Client: My target is an HxlR family transcriptional regulator from Actinomycetes: MTRSRAQDPDVCGVTAAIAVIDGKWKTALLWVLESGPHRPGELRRQLPGLSEKVLTQTLREMEGDGLVHREVYDVRPLKTEYSLTPFGRDLSEALAPLSDWGHRRLERLAAAS

The starting design is a 74-residue minibinder: QFEKYYDSGDFTKDGKTIFRNLILPIAINTGKPLVIALNEKGEAVAILLFSKVDDPKAVIERAKLLIKVILENQ

Co-folded model of the target and the binder:
């Protein structure tokens, strides 16, 4: 026995997809990385409110889920860049219509009130 | 190019102030704008991810509406 019987987040494909974007900043990082590779400092400058600690942890999680690729260049000073994998880009593209749907839902709430 | 924007007004729900002086920085990547609402402490309280748009100013006005709805329904 190695897993608790608590919530079952991976019941279906939609639930599995939601699990990999769990977290405040993962979808924002997907959006930013669509334009190409970024150094960590560049990501922070485009995402105000995102601390270095949270960025580092979030990118490690996304790398572990196969969404981003970390490239370390053998130059001085050491240069690290993150980019979307093909799998990560597929996920980012799949999220666009869902985001549009969510905005329409918010607008419906405004109209109903 | 989008400009960094902030709203010095208060957001309220049921007569209580929820947020003050939101800052709405906008990043444009590949034509897919991103808007972040920051509180006075610099913490992100809402993040909006847009698909492609032709008019950046319309994105700002729509973002203000969407953020208001989010804050009013918390």
């Amino acid at each position: 026995m190695t897993r608790s019987r608590a919530q079952d987040p991976d019941v279906c494909g939609v639930t599995a997809a939601i699990a990999v974007i769990d977290g405040k900043w993962k979808t924002a990082l997907l959006w930013v990385l669509e334009s190409g590779p970024h150094r960590p400092g560049e990501l922070r400058r485009q995402l105000p409110g995102l601390s270095e600690k949270v960025l580092t942890q979030t990118l490690r999680e996304m790398e572990g889920d196969g969404l981003v690729h970390r490239e370390v260049y053998d130059v001085r000073p050491l240069k690290t860049e993150y980019s979307l994998t093909p799998f990560g880009r597929d996920l980012s593209e799949a999220l666009a219509p869902l985001s549009d749907w969510g905005h329409r839902r918010l607008e419906r709430l405004a109209a109903a009130s | 190019q989008f400009e960094k924007y902030y709203d010095s007004g208060d957001f309220t729900k049921d007569g209580k102030t929820i947020f003050r002086n939101l800052i709405l920085p906008i990043a444009i990547n590949t034509g897919k704008p991103l808007v972040i609402a920051l509180n006075e402490k610099g913490e992100a309280v809402a993040i909006l991810l847009f698909s492609k748009v032709d008019d950046p100013k319309a994105v700002i006005e729509r973002a203000k509406l969407l953020i208001k709805v989010i804050l009013e329904n918390q």

Where does it sit?

Consultant: Its strands cover the target's Trp25, Trp31 and the loop holding Leu47 and Pro48, while its helix lies along the target helix from His103 to Ala110. All structures and outcomes here are computed, not measured. Each mutant is compared with the working design, the best so far.

Client: What does I47Y do in strand 4?

Consultant: Predicted affinity decreases. Tyrosine adds hydrogen bonds to the target's Thr27 and Lys24 backbone but gives up isoleucine's packing against Trp25, which may matter more.

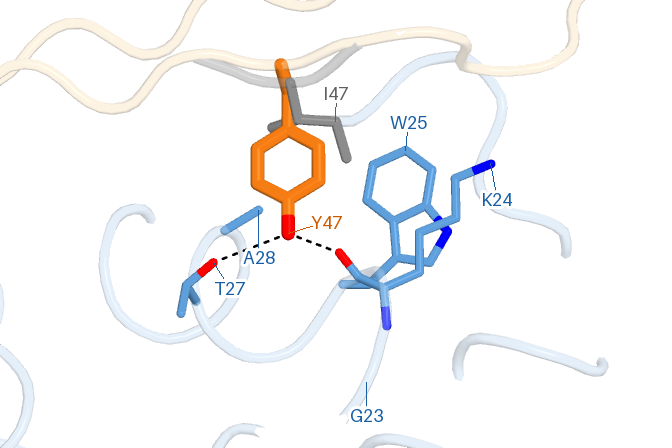
I47Y near target Lys24, Trp25 and Thr27, with the old side chain gray, the new orange and the target blue. Throughout, dashed lines are the polar contacts of just the one model drawn; the text counts only contacts that most of the models share.

Client: And P25S, in strand 2?

Consultant: Predicted affinity increases greatly, making this the working design. Proline touched target Pro48, whereas serine lies against Trp31, and binder Phe2 gains the target's Trp31, Ser35 and His38. Proline fits strands poorly, so removing it may let the sheet settle differently.

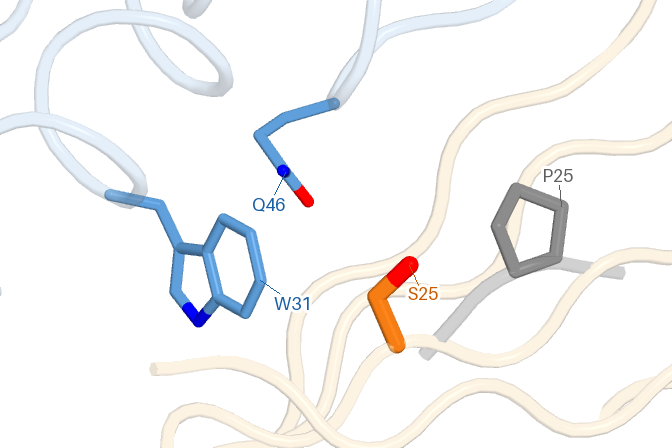
P25S near target Trp31 and Gln46, with the old binder laid onto the new pose.

Client: What about the loop swap D54E?

Consultant: It decreases predicted affinity. Neither acid makes steady target contact. Binder Phe2 and Lys4 lose contacts, but the connection is unclear.

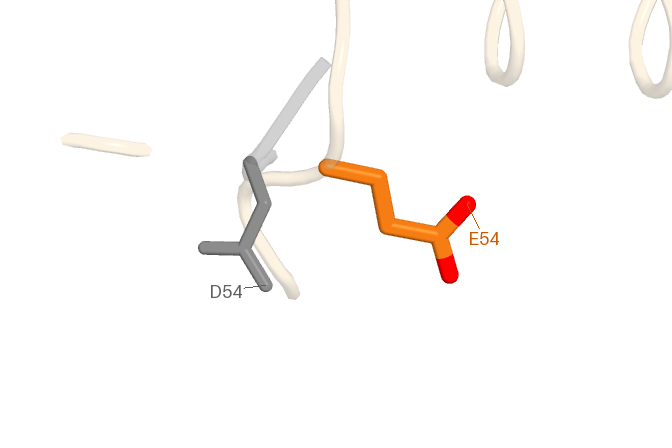
D54E, with no target residue close enough to draw.

Client: L48M in strand 4, with I70F in the helix?

Consultant: The pair decreases predicted affinity. Methionine engages target His103 more fully and phenylalanine keeps Leu106, but binder Phe2 and Lys4 again lose contacts. Neither swap can be singled out.

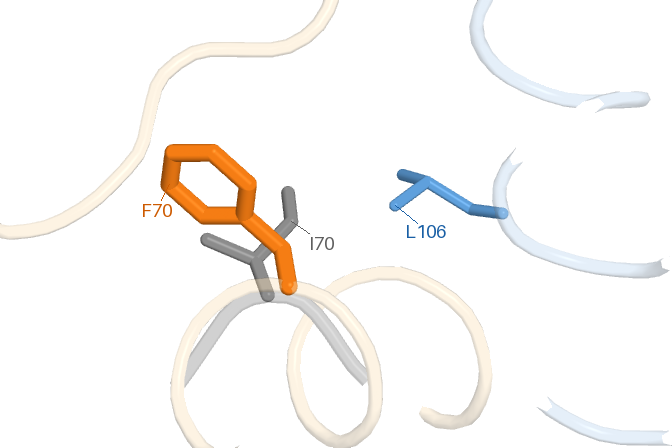
I70F beside target Leu106.

Client: How does reversing a loop charge with E40K fare?

Consultant: Predicted affinity decreases. Neither residue steadily touches the target, so contacts don't explain it.

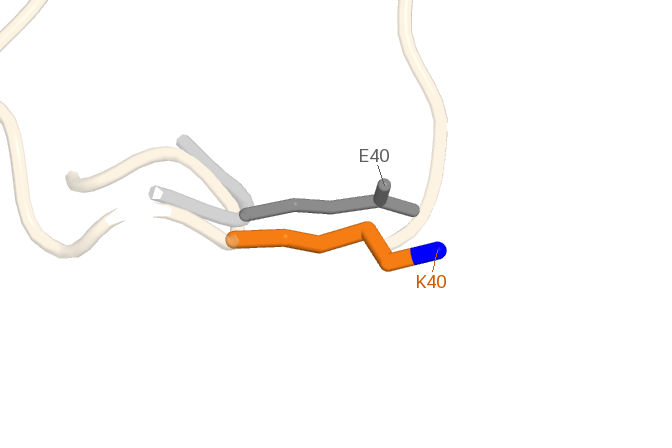
E40K, with no target residue in range.

Client: K4R in strand 1, plus F50Q in strand 4?

Consultant: There is a large decrease in predicted affinity. Arginine reaches the target's Arg45 backbone but drops lysine's hydrogen bond to the Gln46 side chain. Glutamine still meets target His103, though perhaps less snugly than an aromatic ring.

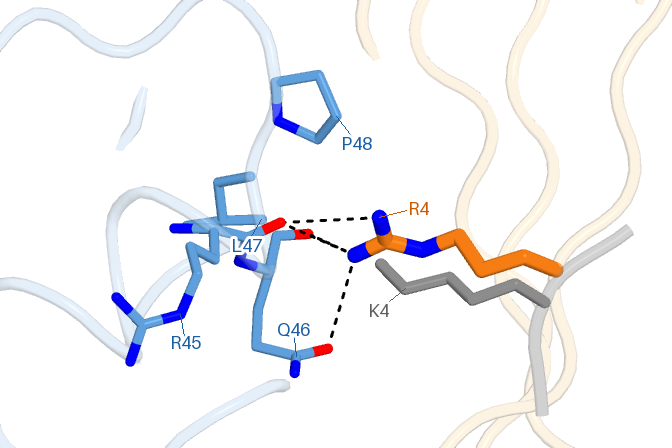
K4R near target Arg45 and Gln46.

Client: What about P33G and L49R, in strands 3 and 4?

Consultant: Predicted affinity increases, and both swaps carry forward. Proline only grazed target Trp31, whereas glycine's backbone hydrogen-bonds to it. Arginine keeps leucine's packing against the target's Thr27 and Trp31, reaches Leu95, and adds a salt bridge to Glu34 and hydrogen bonds to Ser92 and the Thr27 backbone. Its long stem and charged tip seem suited to this partly greasy, partly polar pocket.

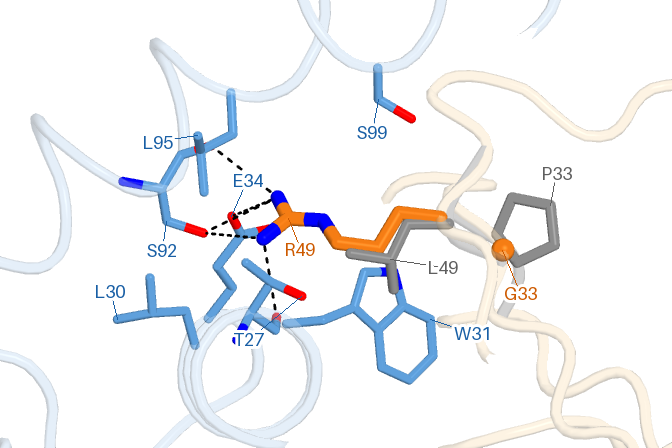
L49R and P33G with target Thr27, Trp31, Glu34 and Ser92.

Client: A27L in strand 2, together with R49D?

Consultant: Predicted affinity decreases sharply, and no reliable binding arrangement emerges. Aspartate is probably too short for arginine's contacts and may repel target Glu34. Leucine could also crowd target Trp31, where alanine rested.

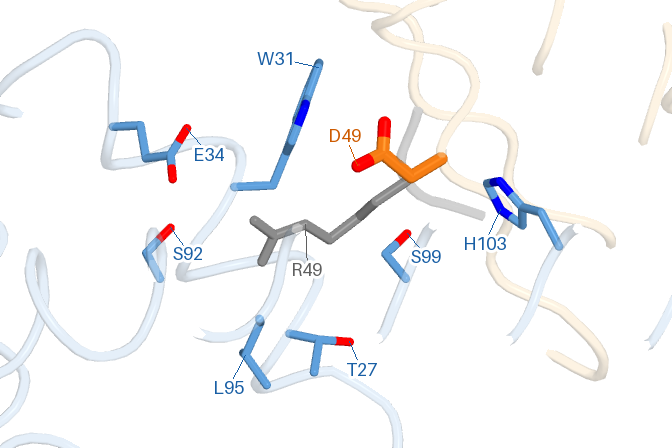
R49D with target Thr27, Trp31 and Glu34.

Client: I36T in strand 3 and L66F in the helix?

Consultant: Together they greatly decrease predicted affinity. The smaller, polar threonine loses isoleucine's packing against target Leu47, while phenylalanine keeps leucine's partners. That points toward the threonine without isolating it.

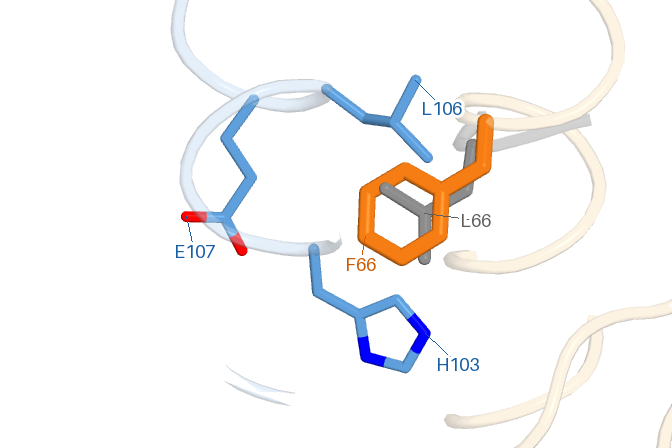
L66F against target His103, Leu106 and Glu107.

Client: And V69T, farther along the helix?

Consultant: Predicted affinity is essentially unchanged, so the working design stays. Threonine keeps target Leu106 but loses Leu109 and Ala110, suggesting those two contribute little.

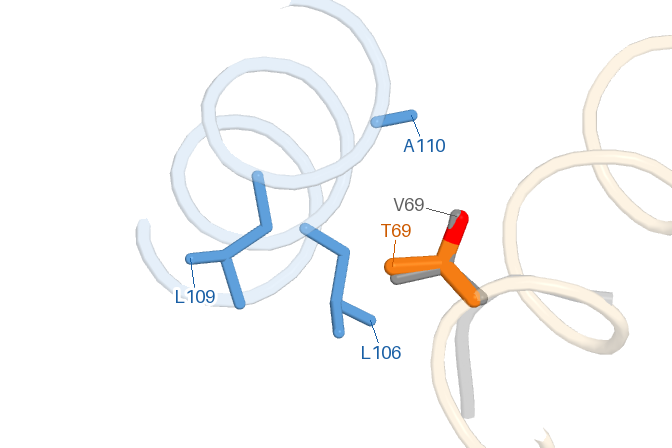
V69T near target Leu106, Leu109 and Ala110.

Client: What happens with K32N, in strand 3, and F50H?

Consultant: Predicted affinity decreases steeply, and the binder shifts. Lysine's salt bridge to target Glu34 gives way to a hydrogen bond with Gln46, and histidine abandons phenylalanine's contact with target His103. Either loss could unseat it.

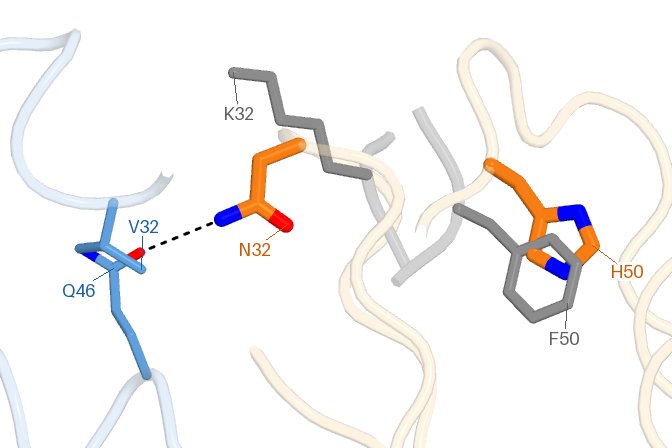
K32N and F50H with target Val32 and Gln46, the old binder laid onto the new pose.

Client: F19P, in strand 2?

Consultant: That decreases predicted affinity. Neither residue holds a target contact, but proline may distort the strand, which could explain why binder Gln1 and Phe2 lose contacts.

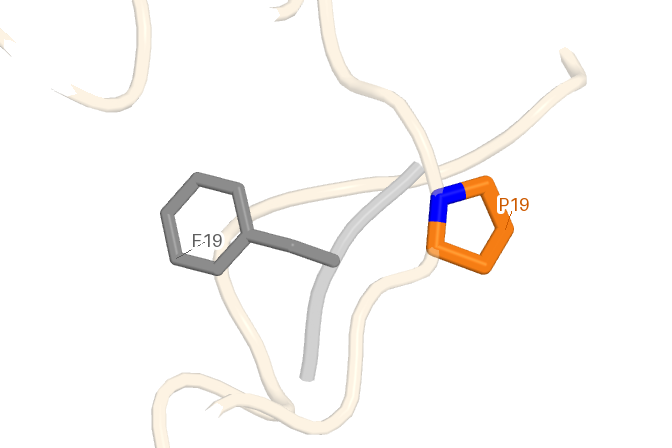
F19P, with the old binder laid onto the new pose and no target residue nearby.

Client: I23L in the same strand, with G33Y?

Consultant: A large decrease in predicted affinity follows. Leucine loses isoleucine's contact with target Pro48, and tyrosine loses glycine's backbone hydrogen bond to target Trp31, perhaps because its ring prevents a close approach.

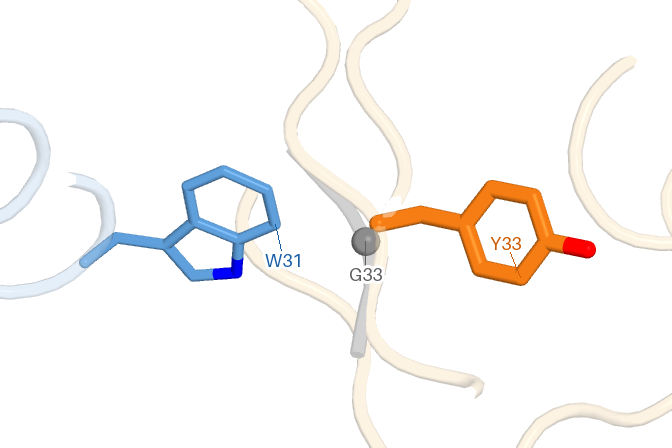
G33Y beside target Trp31.

Client: Suppose R20L, in strand 2, accompanies V69T?

Consultant: Predicted affinity increases, and both join the working design. Threonine again touches only target Leu106. Since V69T alone was neutral, R20L probably drives the gain, although neither arginine nor leucine steadily contacts the target. Binder Ile36 now reaches target Pro48, so the effect may be indirect.

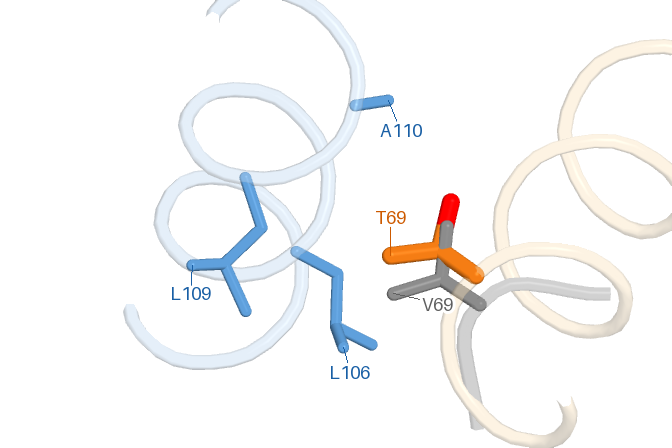
V69T alongside target Leu106, Leu109 and Ala110.

Client: How about neighboring tyrosines, L48Y and R49Y?

Consultant: They decrease predicted affinity substantially. Binder Tyr48 loses leucine's faint touch on target His103. Tyr49 packs against the target's Thr27, Ala28 and Trp31 but lacks arginine's links to Glu34 and Ser92, so bulk seems a poor substitute for reach and charge.

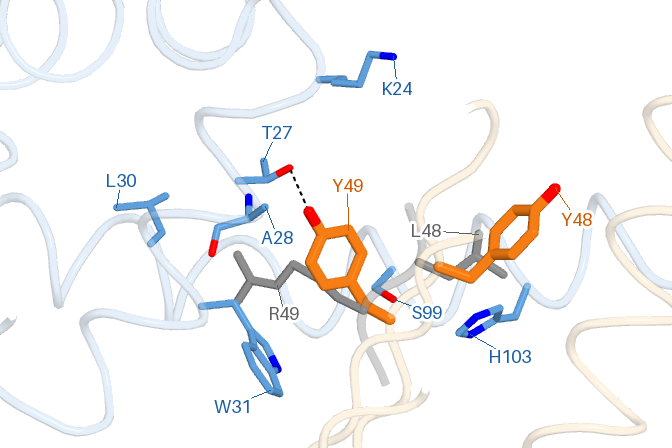
R49Y and L48Y with target Thr27, Ala28, Trp31 and His103.

Client: And restoring two original residues with R49L and T69V?

Consultant: Predicted affinity decreases. Valine regains the target's Leu109 and Ala110, but leucine cannot make arginine's bonds to Glu34 and Ser92. As valine and threonine were interchangeable earlier, losing arginine is the likelier cause.

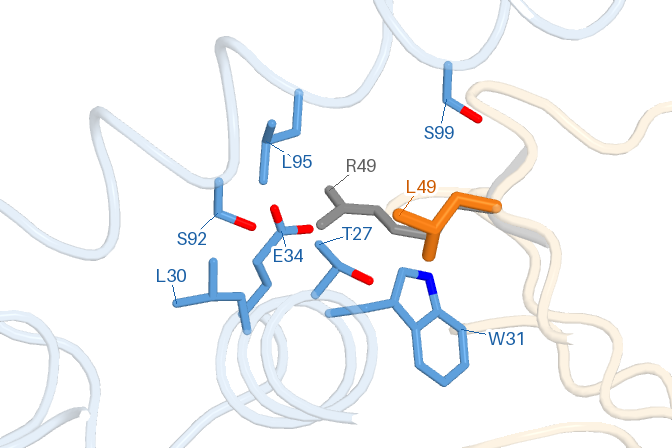
R49L with target Trp31, Glu34, Ser92 and Ser99.

Client: I26S in strand 2, combined with I36F?

Consultant: The decrease in predicted affinity is large. Serine loses only a marginal contact with target Trp31, and phenylalanine retains target Leu47 and Pro48, so contacts explain little. Serine might weaken the sheet, or the ring might fit awkwardly.

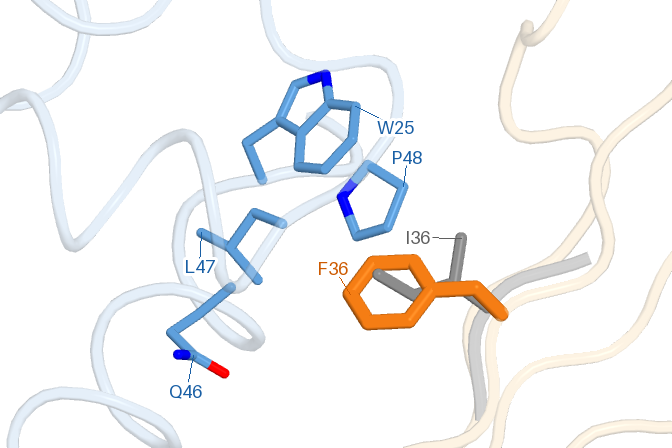
I36F near target Trp25, Leu47 and Pro48.

Client: What do G33K and T69Y do?

Consultant: Predicted affinity decreases markedly. Lysine, like tyrosine before it, forfeits glycine's hydrogen bond to target Trp31. Binder Tyr69 trades target Leu106 for Leu109, and binder Leu66 loses contacts, so added bulk may disturb both places.

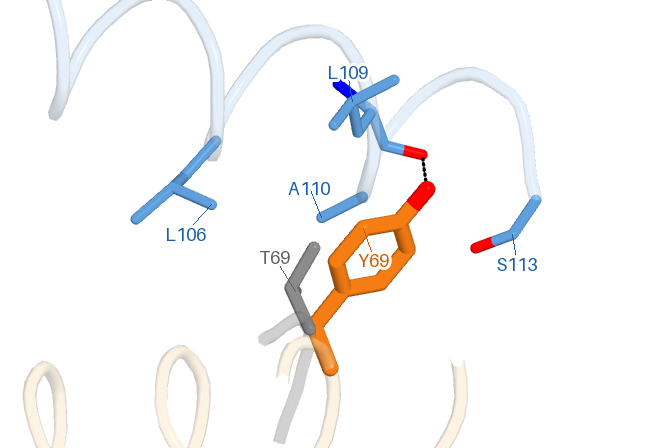
T69Y near target Leu106 and Leu109.

Client: F2I in strand 1, with the loop swap S51K?

Consultant: These decrease predicted affinity. Isoleucine keeps the target's Trp31 and Gln46 but misses Val32, Ser35 and His38, which the broader ring covered. Lysine loses serine's hydrogen bond to target Asp100. Either could be responsible.

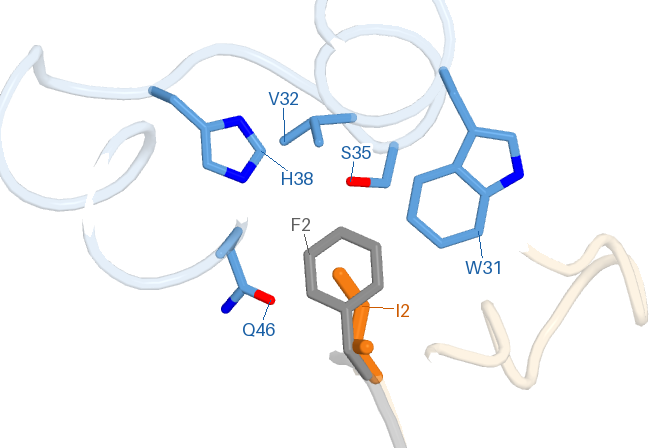
F2I with target Trp31, Val32, Ser35, His38 and Gln46.

Client: Which design comes out best?

Consultant: The one carrying R20L, P25S, P33G, L49R and V69T, with a confidently modelled interface and predicted affinity far above the start: QFEKYYDSGDFTKDGKTIFLNLILSIAINTGKGLVIALNEKGEAVAILRFSKVDDPKAVIERAKLLIKTILENQ

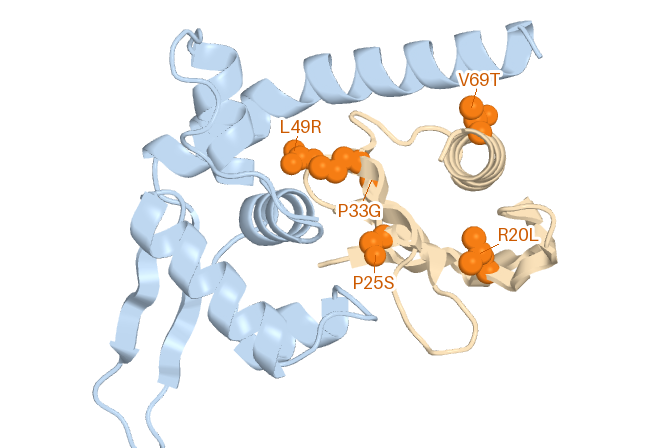
The final complex, target pale blue and binder pale orange, with changed side chains as orange spheres.

Client: So what does this target want from a binder?

Consultant: The predictions favor a sheet lying close to target Trp31, with small binder residues at Ser25, Ala27 and Gly33 and a broad ring at Phe2. They also favor a long, positive Arg49 reaching the target's Glu34 and Ser92.

Around that center, binder Ile23, Ile36 and Ile47 cover the target's hydrophobic patch of Trp25, Leu47 and Pro48, while binder Phe50, Leu66 and Ile70 cover target His103 and Leu106. Binder Lys4, Lys32 and Ser51 supply polar links to target Gln46, Glu34 and Asp100, respectively. Binder position 69 accepts valine or threonine.

On the binder, the predictions argue against strand prolines, bulk at 33, an acid or ring at 49, and polar replacements at 36 or 50. Many of these preferences come from paired swaps, so their individual weight remains uncertain.